The target is a glutathione S-transferase from Mucorales fungi, and the binder is a nanobody.

Target sequence: MSNLKLYTFPPSLWASVPRLLIAEKHIKDIEYATIDLSKAENFSPSYLEINPNHTVPALEITDKNGRKTFLDDSIQVCDYLDQVSGEPRLYRADKSADIDAYLNEMHGKADVGNPLFFTSKDDAELAGKKGTIVPFLEGRIEGWRKYKQEAPQHQQLYDQNIQATQAMIDAYTGKADPKNMYETSRQCWAAAEAFMDKSEQILGRSSGEWLFGEYSLADVHLTSYMFRMLLVKKPEEVFEGRPKLKAYYERVQKRSSFAATFS

Starting nanobody: QVQLVESGGGLVQAGGSLRLSCGASGTGFILLNSGWYRQASGKQRELVASITPGGSTNYADSVKGRFTISRDNAKNTVYLQMNSLKPEDTAVYYCKAGIQFFVDVGNYWGQGTQVTVSS

Structure prediction before any mutation:
């Protein structure tokens, strides 16, 4: 009998995916631990000891003998939770190649939802986002400075993050030229558009209402992905040329799991 | 953007060897703990081997003594040397890497490469 502890941060894109799966499959007896990314708690010395890649979500699995296994990736966390919660399985063996390829692209070259959140594409977007992004980044710098005092063995990691984060703050506040940030934002959006175009095509060929016919892990992950796209871009930018994806998102919003995860 | 690309898969007879490569491309990223996972048809992914930036390794019991993970930090490449292959090693092999890009960190997956071991 295993105990499950999910390390999460409710506003996080990828941390929402296991929470959505938990709601879909009515999984019970999950302990939750919040890792506040706005304070850089994912870089705390204690969290680095158990998750050196400092990611959320992460799942700690403790077996009957007290042996711990740690999964630090949303695909792996969801695969495990789907397996141990039993039927109906959302990882469908008859569609496994399609699901795996889709998720690997989403979590590979299309994994741009966080860069899109933090960057801006032009002066207008920068002006609109400055009041939210700069305080978040300043909170992270404060966290790293605190941890550097507590754990000098991680000094290089903390200094590198402080330097990179200050550079982004400087671009937002006019102390540096934002041109490279704008180029990065544009490239990330192009990658997201290509992935959403692919999702539109897959929906057009589906034998049912979901990506690969019946509801699967691919739909769980895409729901969170689309929630983030609509957080960072207007609906017309997201759905222009993608009417099947628009109708799809309306369908996922009607699932009880959506309200349980994002309300 | 950052991209992971696997290579080196294929068909091999039992007892044979293959070497998989996973190259990380892009700029402005830090490559963290990385590893190889495999997924047989209809099953969940399982860890095969992992390696830290400093070179510390971990292996699944089923591959200890047969497989060797290594990395070349200058080339941002992770390798899996697979010796004494068995039909049970047949799977799609995925590269996974922890990557810090900008102010965020995530786990990135490659597209996978098929390894088929014939009896």
């Amino acid at each position: 009998m295993s105990n499950l502890k999910l390390y999460t941060f409710p506003p996080s894109l990828w941390a929402s995916v296991p929470r959505l799966l938990i709601a879909e499959k009515h999984i019970k007896d999950i302990e939750y631990a919040t890792i506040d990314l706005s304070k850089a708690e994912n870089f705390s010395p204690s969290y680095l000891e158990i998750n050196p890649n400092h990611t959320v979500p992460a799942l700690e699995i403790t077996d009957k003998n007290g042996r711990k296994t740690f999964l630090d990736d949303s695909i792996q966390v969801c695969d495990y939770l789907d397996q141990v919660s039993g039927e109906p399985r959302l990882y469908r063996a008859d569609k496994s190649a399609d699901i795996d390829a889709y998720l690997n692209e989403m979590h590979g070259k299309a994994d741009v939802g966080n860069p899109l959140f933090f960057t801006s594409k032009d002066d207008a977007e920068l002006a609109g986002k400055k009041g939210t992004i700069v305080p978040f980044l300043e909170g992270r710098i404060e966290g790293w400075r605190k941890y550097k005092q507590e754990a000098p063995q991680h000094q290089q990691l903390y200094d590198q993050n402080i330097q990179a984060t200050q550079a982004m703050i400087d671009a937002y506040t006019g102390k540096a030229d934002p041109k490279n940030m704008y180029e990065t934002s544009r490239q990330c959006w192009a990658a997201a558009e290509a992935f959403m175009d692919k999702s539109e095509q897959i929906l057009g060929r589906s034998s049912g209402e979901w990506l690969f016919g019946e509801y699967s892990l691919a739909d769980v992950h895409l729901t969170s992905y689309m929630f983030r796209m609509l957080l960072v871009k207007k609906p017309e930018e997201v759905f222009e040329g993608r009417p099947k994806l628009k109708a799809y998102y309306e369908r996922v919003q009607k699932r009880s799991s959506f309200a349980a995860t994002f309300s | 953007q950052v991209q992971l690309v696997e290579s080196g898969g294929g068909l091999v007879q039992a007892g044979g060897s293959l070497r998989l490569s996973c190259g990380a491309s892009g700029t402005g990223f830090i490559l963290l703990n990385s590893g190889w996972y495999r997924q047989a048809s209809g099953k969940q992914r399982e860890l095969v081997a992992s390696i830290t930036p400093g070179g510390s390794t971990n292996y699944a019991d089923s591959v200890k003594g047969r497989f060797t993970i290594s990395r070349d930090n200058a080339k941002n490449t992770v390798y899996l040397q697979m010796n004494s292959l068995k039909p049970e090693d047949t799977a799609v092999y995925y590269c996974k890497a922890g990557i810090q890009f900008f102010v965020d960190v995530g786990n990135y997956w490659g597209q996978g490469t098929q390894v088929t071991v014939s009896s």

The target's site combines polar loop residues, including Asn53, Asp72 and Asp73, with helices bearing Phe118, Arg140 and Met168. The nanobody meets it mainly through its third binding loop, CDR3, and its framework. Residues are numbered sequentially along each chain, without an antibody numbering scheme.

All structures and binding effects here are inferred by computation, not observed. Each variant makes its swaps in the template, the best nanobody so far, and is compared with it.

## Variant 1: Q100R

Problem: What does Q100R, in CDR3, do to binding?

Solution: It is predicted to strengthen binding and enters the template. The binder's Gln100 hydrogen-bonds to target Asn161, whereas arginine only grazes Gln160, Asn161 and Ala164. The benefit may lie nearby: binder Phe101 gains contact with target Thr184, and binder Asp104 gains contact with target Phe118 and a salt bridge to Arg140.

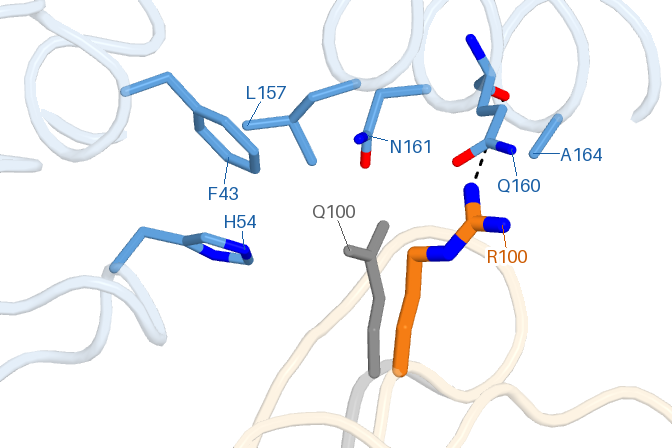
Q100R near target Gln160, Asn161 and Ala164, with the old side chain gray, the new one orange and target residues blue. Throughout, dashed lines are the polar contacts of just the one model drawn; a bond that most other predictions lack is treated as absent in the text.

## Variant 2: G98V

Problem: How does G98V, which adds a branched side chain to CDR3, fare?

Solution: Computed binding goes up, and the swap is kept. Valine rests against target Asn53, which glycine hardly reaches. Binder Leu32 and Asn33 stop packing there, although Asn33 trades its backbone hydrogen bond for another to the same residue. Binder Phe101 also reaches target Cys188, and binder Asn107 gains a hydrogen bond to target Asp73. Valine plausibly fills a gap and steadies the loop.

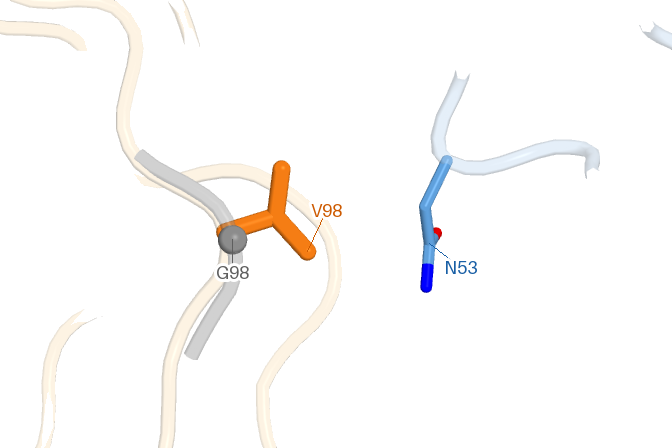
G98V beside target Asn53.

## Variant 3: K96E and V103F

Problem: What follows when CDR3 takes K96E and V103F together?

Solution: The pair is predicted to be severely damaging, so the template stands. No reliable binding arrangement emerges. In the template, binder Lys96 forms a salt bridge with target Asp72 and lies against Asp73, where glutamate would face like charges. Binder Val103 nestles among target Phe118, Leu137, Thr165 and Met168, where phenylalanine may be too large. Either swap could be responsible.

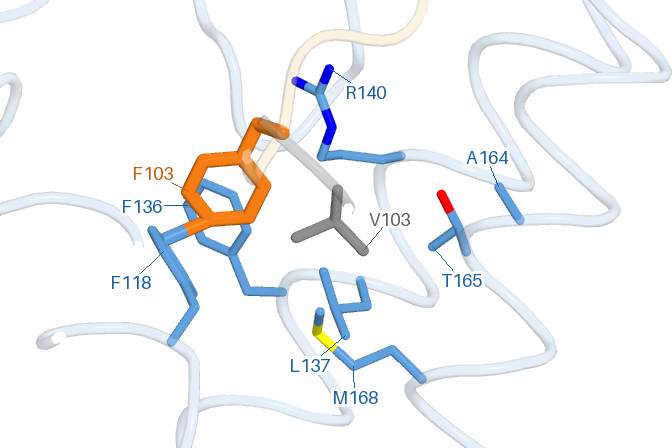
V103F among target Phe118, Leu137, Thr165 and Met168.

## Variant 4: N107D

Problem: N107D turns a CDR3 amide into an acid of similar shape. What is the effect?

Solution: This variant is predicted to bind far worse and is dropped. The binder's Asn107 hydrogen-bonds to target Asp73 and the backbone of Asp72. Aspartate cannot donate those bonds and brings negative charge to an acidic patch, which probably explains why the model cannot place this nanobody convincingly.

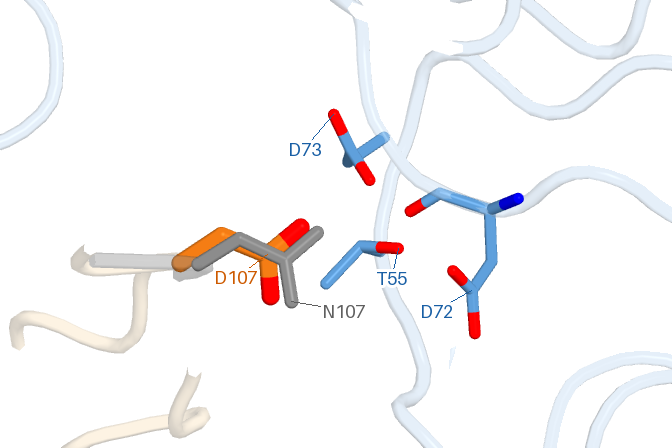
N107D beside target Thr55, Asp72 and Asp73.

## Variant 5: G106L

Problem: What comes of G106L in CDR3?

Solution: Computed binding goes down sharply, and glycine stays. Glycine skims target Thr55; leucine instead brushes Trp14, Asp111 and Asn114, while binder Phe101 loses target Thr184. These small contact changes hardly explain the drop. Perhaps the loop needs a backbone shape that glycine adopts more easily.

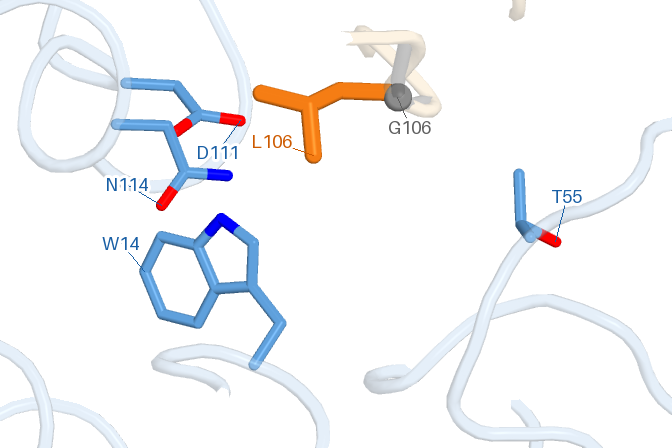
G106L near target Trp14, Thr55, Asp111 and Asn114.

## Variant 6: F101V and D104E

Problem: How does CDR3 respond to F101V combined with D104E?

Solution: The pair is predicted to be tolerated, with no clear gain, so neither is kept. Binder Phe101 lies against target Pro115, Thr184 and Cys188, whereas valine only grazes Pro115. At binder position 104, glutamate loses aspartate's hydrogen bond to target Asn114 but forms a salt bridge with Arg140, a link that comes and goes with aspartate. Elsewhere, binder Gln44 gains contact with target Gln83, and binder Asn107 loses its hydrogen bond to target Asp73. Gains and losses may cancel.

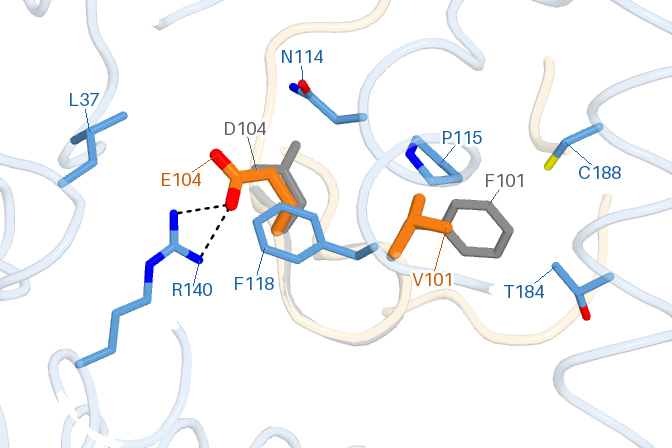
F101V and D104E near target Asn114, Pro115, Arg140, Thr184 and Cys188.

## Variant 7: V98H

Problem: What happens when V98H puts a ring at this CDR3 position?

Solution: It is predicted to weaken binding greatly, and valine remains. The contact between binder Val98 and target Asn53 gives way to a complex with no dependable arrangement. Since valine outperforms both glycine and histidine, the space seems to suit a compact, nonpolar side chain.

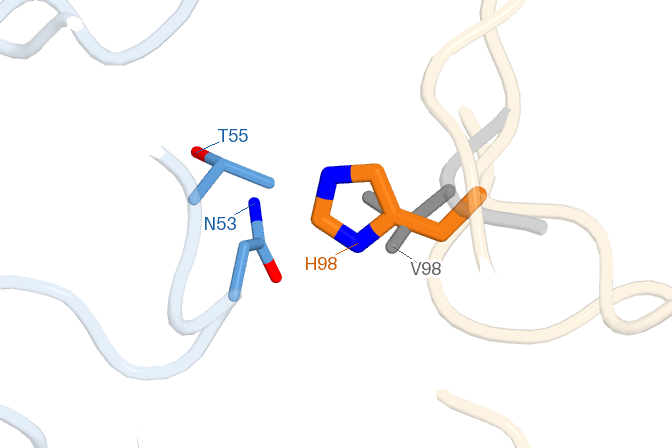
V98H near target Asn53 and Thr55, with the variant laid onto the template's pose.

## Variant 8: V103R

Problem: Where does V103R, in CDR3, leave the nanobody?

Solution: It is far inferior by the score and is set aside. The model finds no trustworthy fit. Binder Val103 occupies a largely hydrophobic pocket, with its backbone hydrogen-bonded to target Arg140. Arginine would probably crowd that pocket and bury a positive charge beside another.

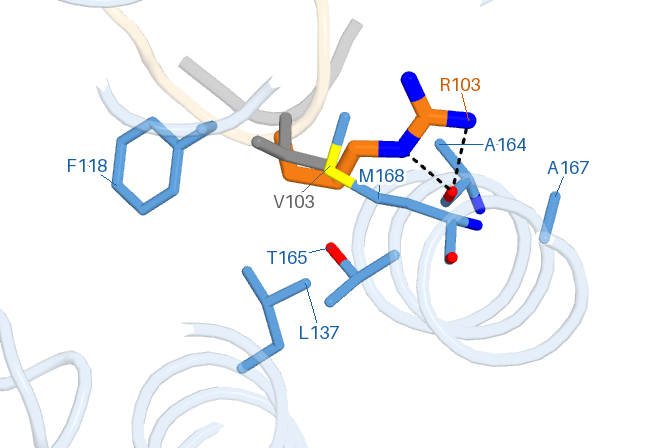
V103R among target Phe118, Leu137, Thr165 and Met168.

## Variant 9: R100H and Y108E

Problem: What do the CDR3 swaps R100H and Y108E do together?

Solution: Computed binding falls steeply, leaving the template unchanged. The variant's placement is uncertain. Binder Arg100 has only light contacts to lose, but binder Tyr108 covers target Gly108 and Asp111 and hydrogen-bonds to the latter's backbone. Replacing that ring with an acid beside an aspartate is a plausible cause, though histidine may contribute.

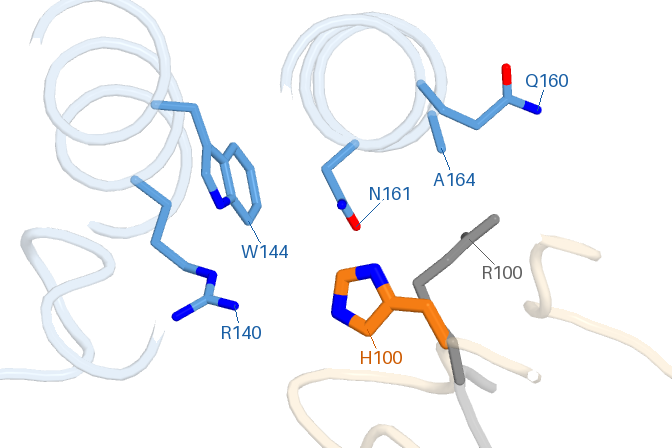
R100H near target Gln160, Asn161 and Ala164.

## Variant 10: R100G and D104S

Problem: R100G and D104S both shrink CDR3 side chains. What results?

Solution: The combination is predicted to be very damaging and is discarded. Glycine loses arginine's light touch on the target. Serine scarcely reaches target Asn114 and Phe118, giving up aspartate's hydrogen bond and packing, and binder Phe101 loses target Thr184. A looser loop or the missing acid near target Arg140 could be to blame; the swaps cannot be separated.

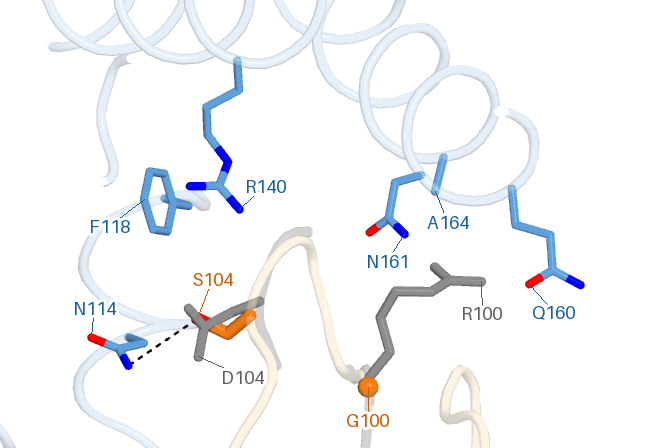
R100G and D104S near target Asn114, Phe118, Arg140 and Asn161.

## Variant 11: D104E

Problem: What does D104E do on its own in CDR3?

Solution: Computed binding is about unchanged, so aspartate stays. Glutamate still lies against target Asn114 and Phe118, exchanging the Asn114 hydrogen bond for a salt bridge with Arg140. Either acid appears to serve. Comparison with variant 6 suggests that F101V costs little, at least alongside glutamate.

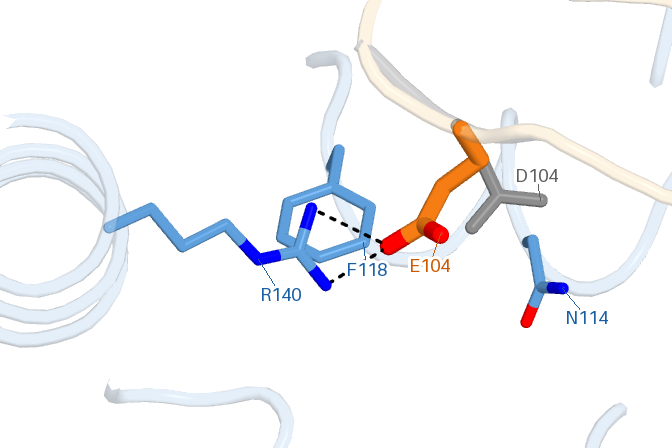
D104E beside target Asn114, Phe118 and Arg140.

## Variant 12: F102S and V105S

Problem: How does the nanobody fare with two new serines in CDR3, F102S and V105S?

Solution: It is predicted to bind better and becomes the template. Binder Phe102 rests on target Met168 and Thr184, while its replacement only skims Thr119, Ala164 and Met168. At binder position 105, serine loosens valine's contact with target His54. Binder Val103 also loses target Leu137 and Thr165. These losses do not explain the gain. Small polar side chains may relieve strain, but neither swap can be credited alone.

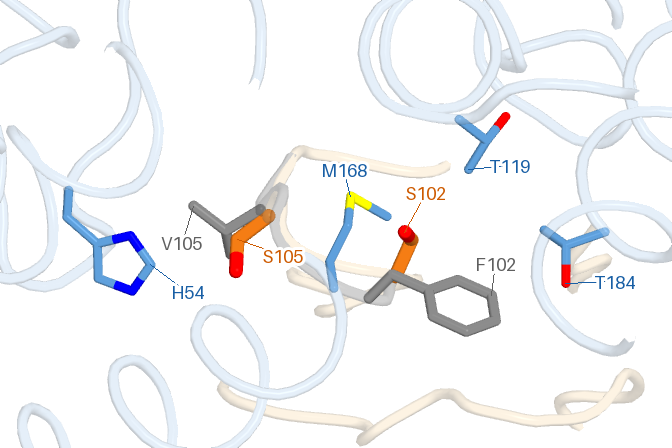
F102S and V105S near target His54, Thr119, Met168 and Thr184.

## Variant 13: G28F

Problem: What is the effect of G28F in the first binding loop, CDR1?

Solution: It is predicted to weaken binding and is not adopted. Glycine has no lasting contact with the target, whereas phenylalanine settles against target Asn180. The added contact does not account for the decline; a ring on a polar residue may offer too little to offset disturbing the loop.

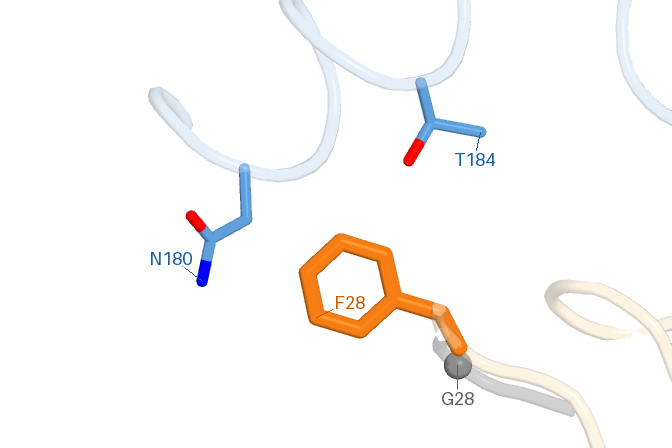
G28F near target Asn180 and Thr184.

## Variant 14: F101R and S102R

Problem: What follows from adjacent arginines in CDR3, F101R and S102R?

Solution: The pair is predicted to bind much worse and is rejected. No credible complex emerges. Binder Phe101 ordinarily meets target Pro115, Thr184 and Cys188, and binder Ser102 sits lightly by target Ala164 and Met168. This mostly nonpolar surface probably suits long, charged side chains poorly, though either arginine could dominate.

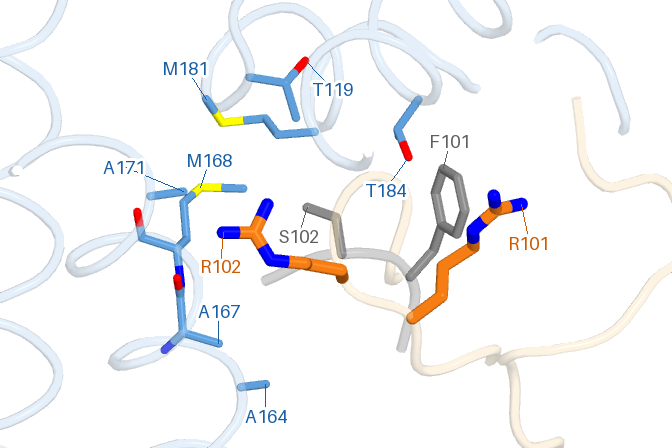
F101R and S102R near target Thr119, Met168 and Thr184, with the variant laid onto the template's pose.

## What the target wants

The best design carries G98V, Q100R, F102S and V105S. It is predicted to bind far better than the start, with a confidently modelled interface.

Final nanobody: QVQLVESGGGLVQAGGSLRLSCGASGTGFILLNSGWYRQASGKQRELVASITPGGSTNYADSVKGRFTISRDNAKNTVYLQMNSLKPEDTAVYYCKAVIRFSVDSGNYWGQGTQVTVSS

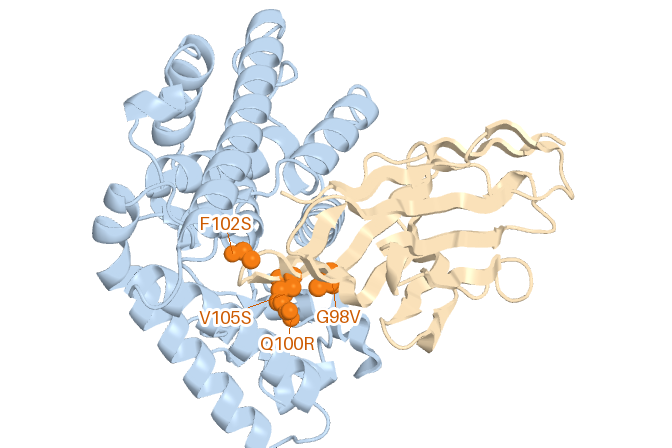
The final complex, with the target pale blue, the binder pale orange and side chains that differ from the start as orange spheres.

The predictions favor a positive charge and a hydrogen-bond donor, binder Lys96 and Asn107, facing target Asp72 and Asp73. They favor compact hydrophobic side chains at binder Val98, against target Asn53, and binder Val103, against target Phe118 and Met168. Binder position 104 accepts either acid near target Arg140.

Elsewhere in the binder, they favor arginine at 100, phenylalanine or possibly valine at 101, serines together at 102 and 105, and glycines at 28 and 106. Binder Tyr108 covers target Asp111, while framework residues Arg45 and Trp109, never varied, hydrogen-bond to target Asn104 and Asp73 respectively.

The computed results argue against acids facing the target's aspartates, arginines on its nonpolar patch, and bulky side chains at binder positions 98, 103 and 106. Additional contact alone does not ensure better predicted binding.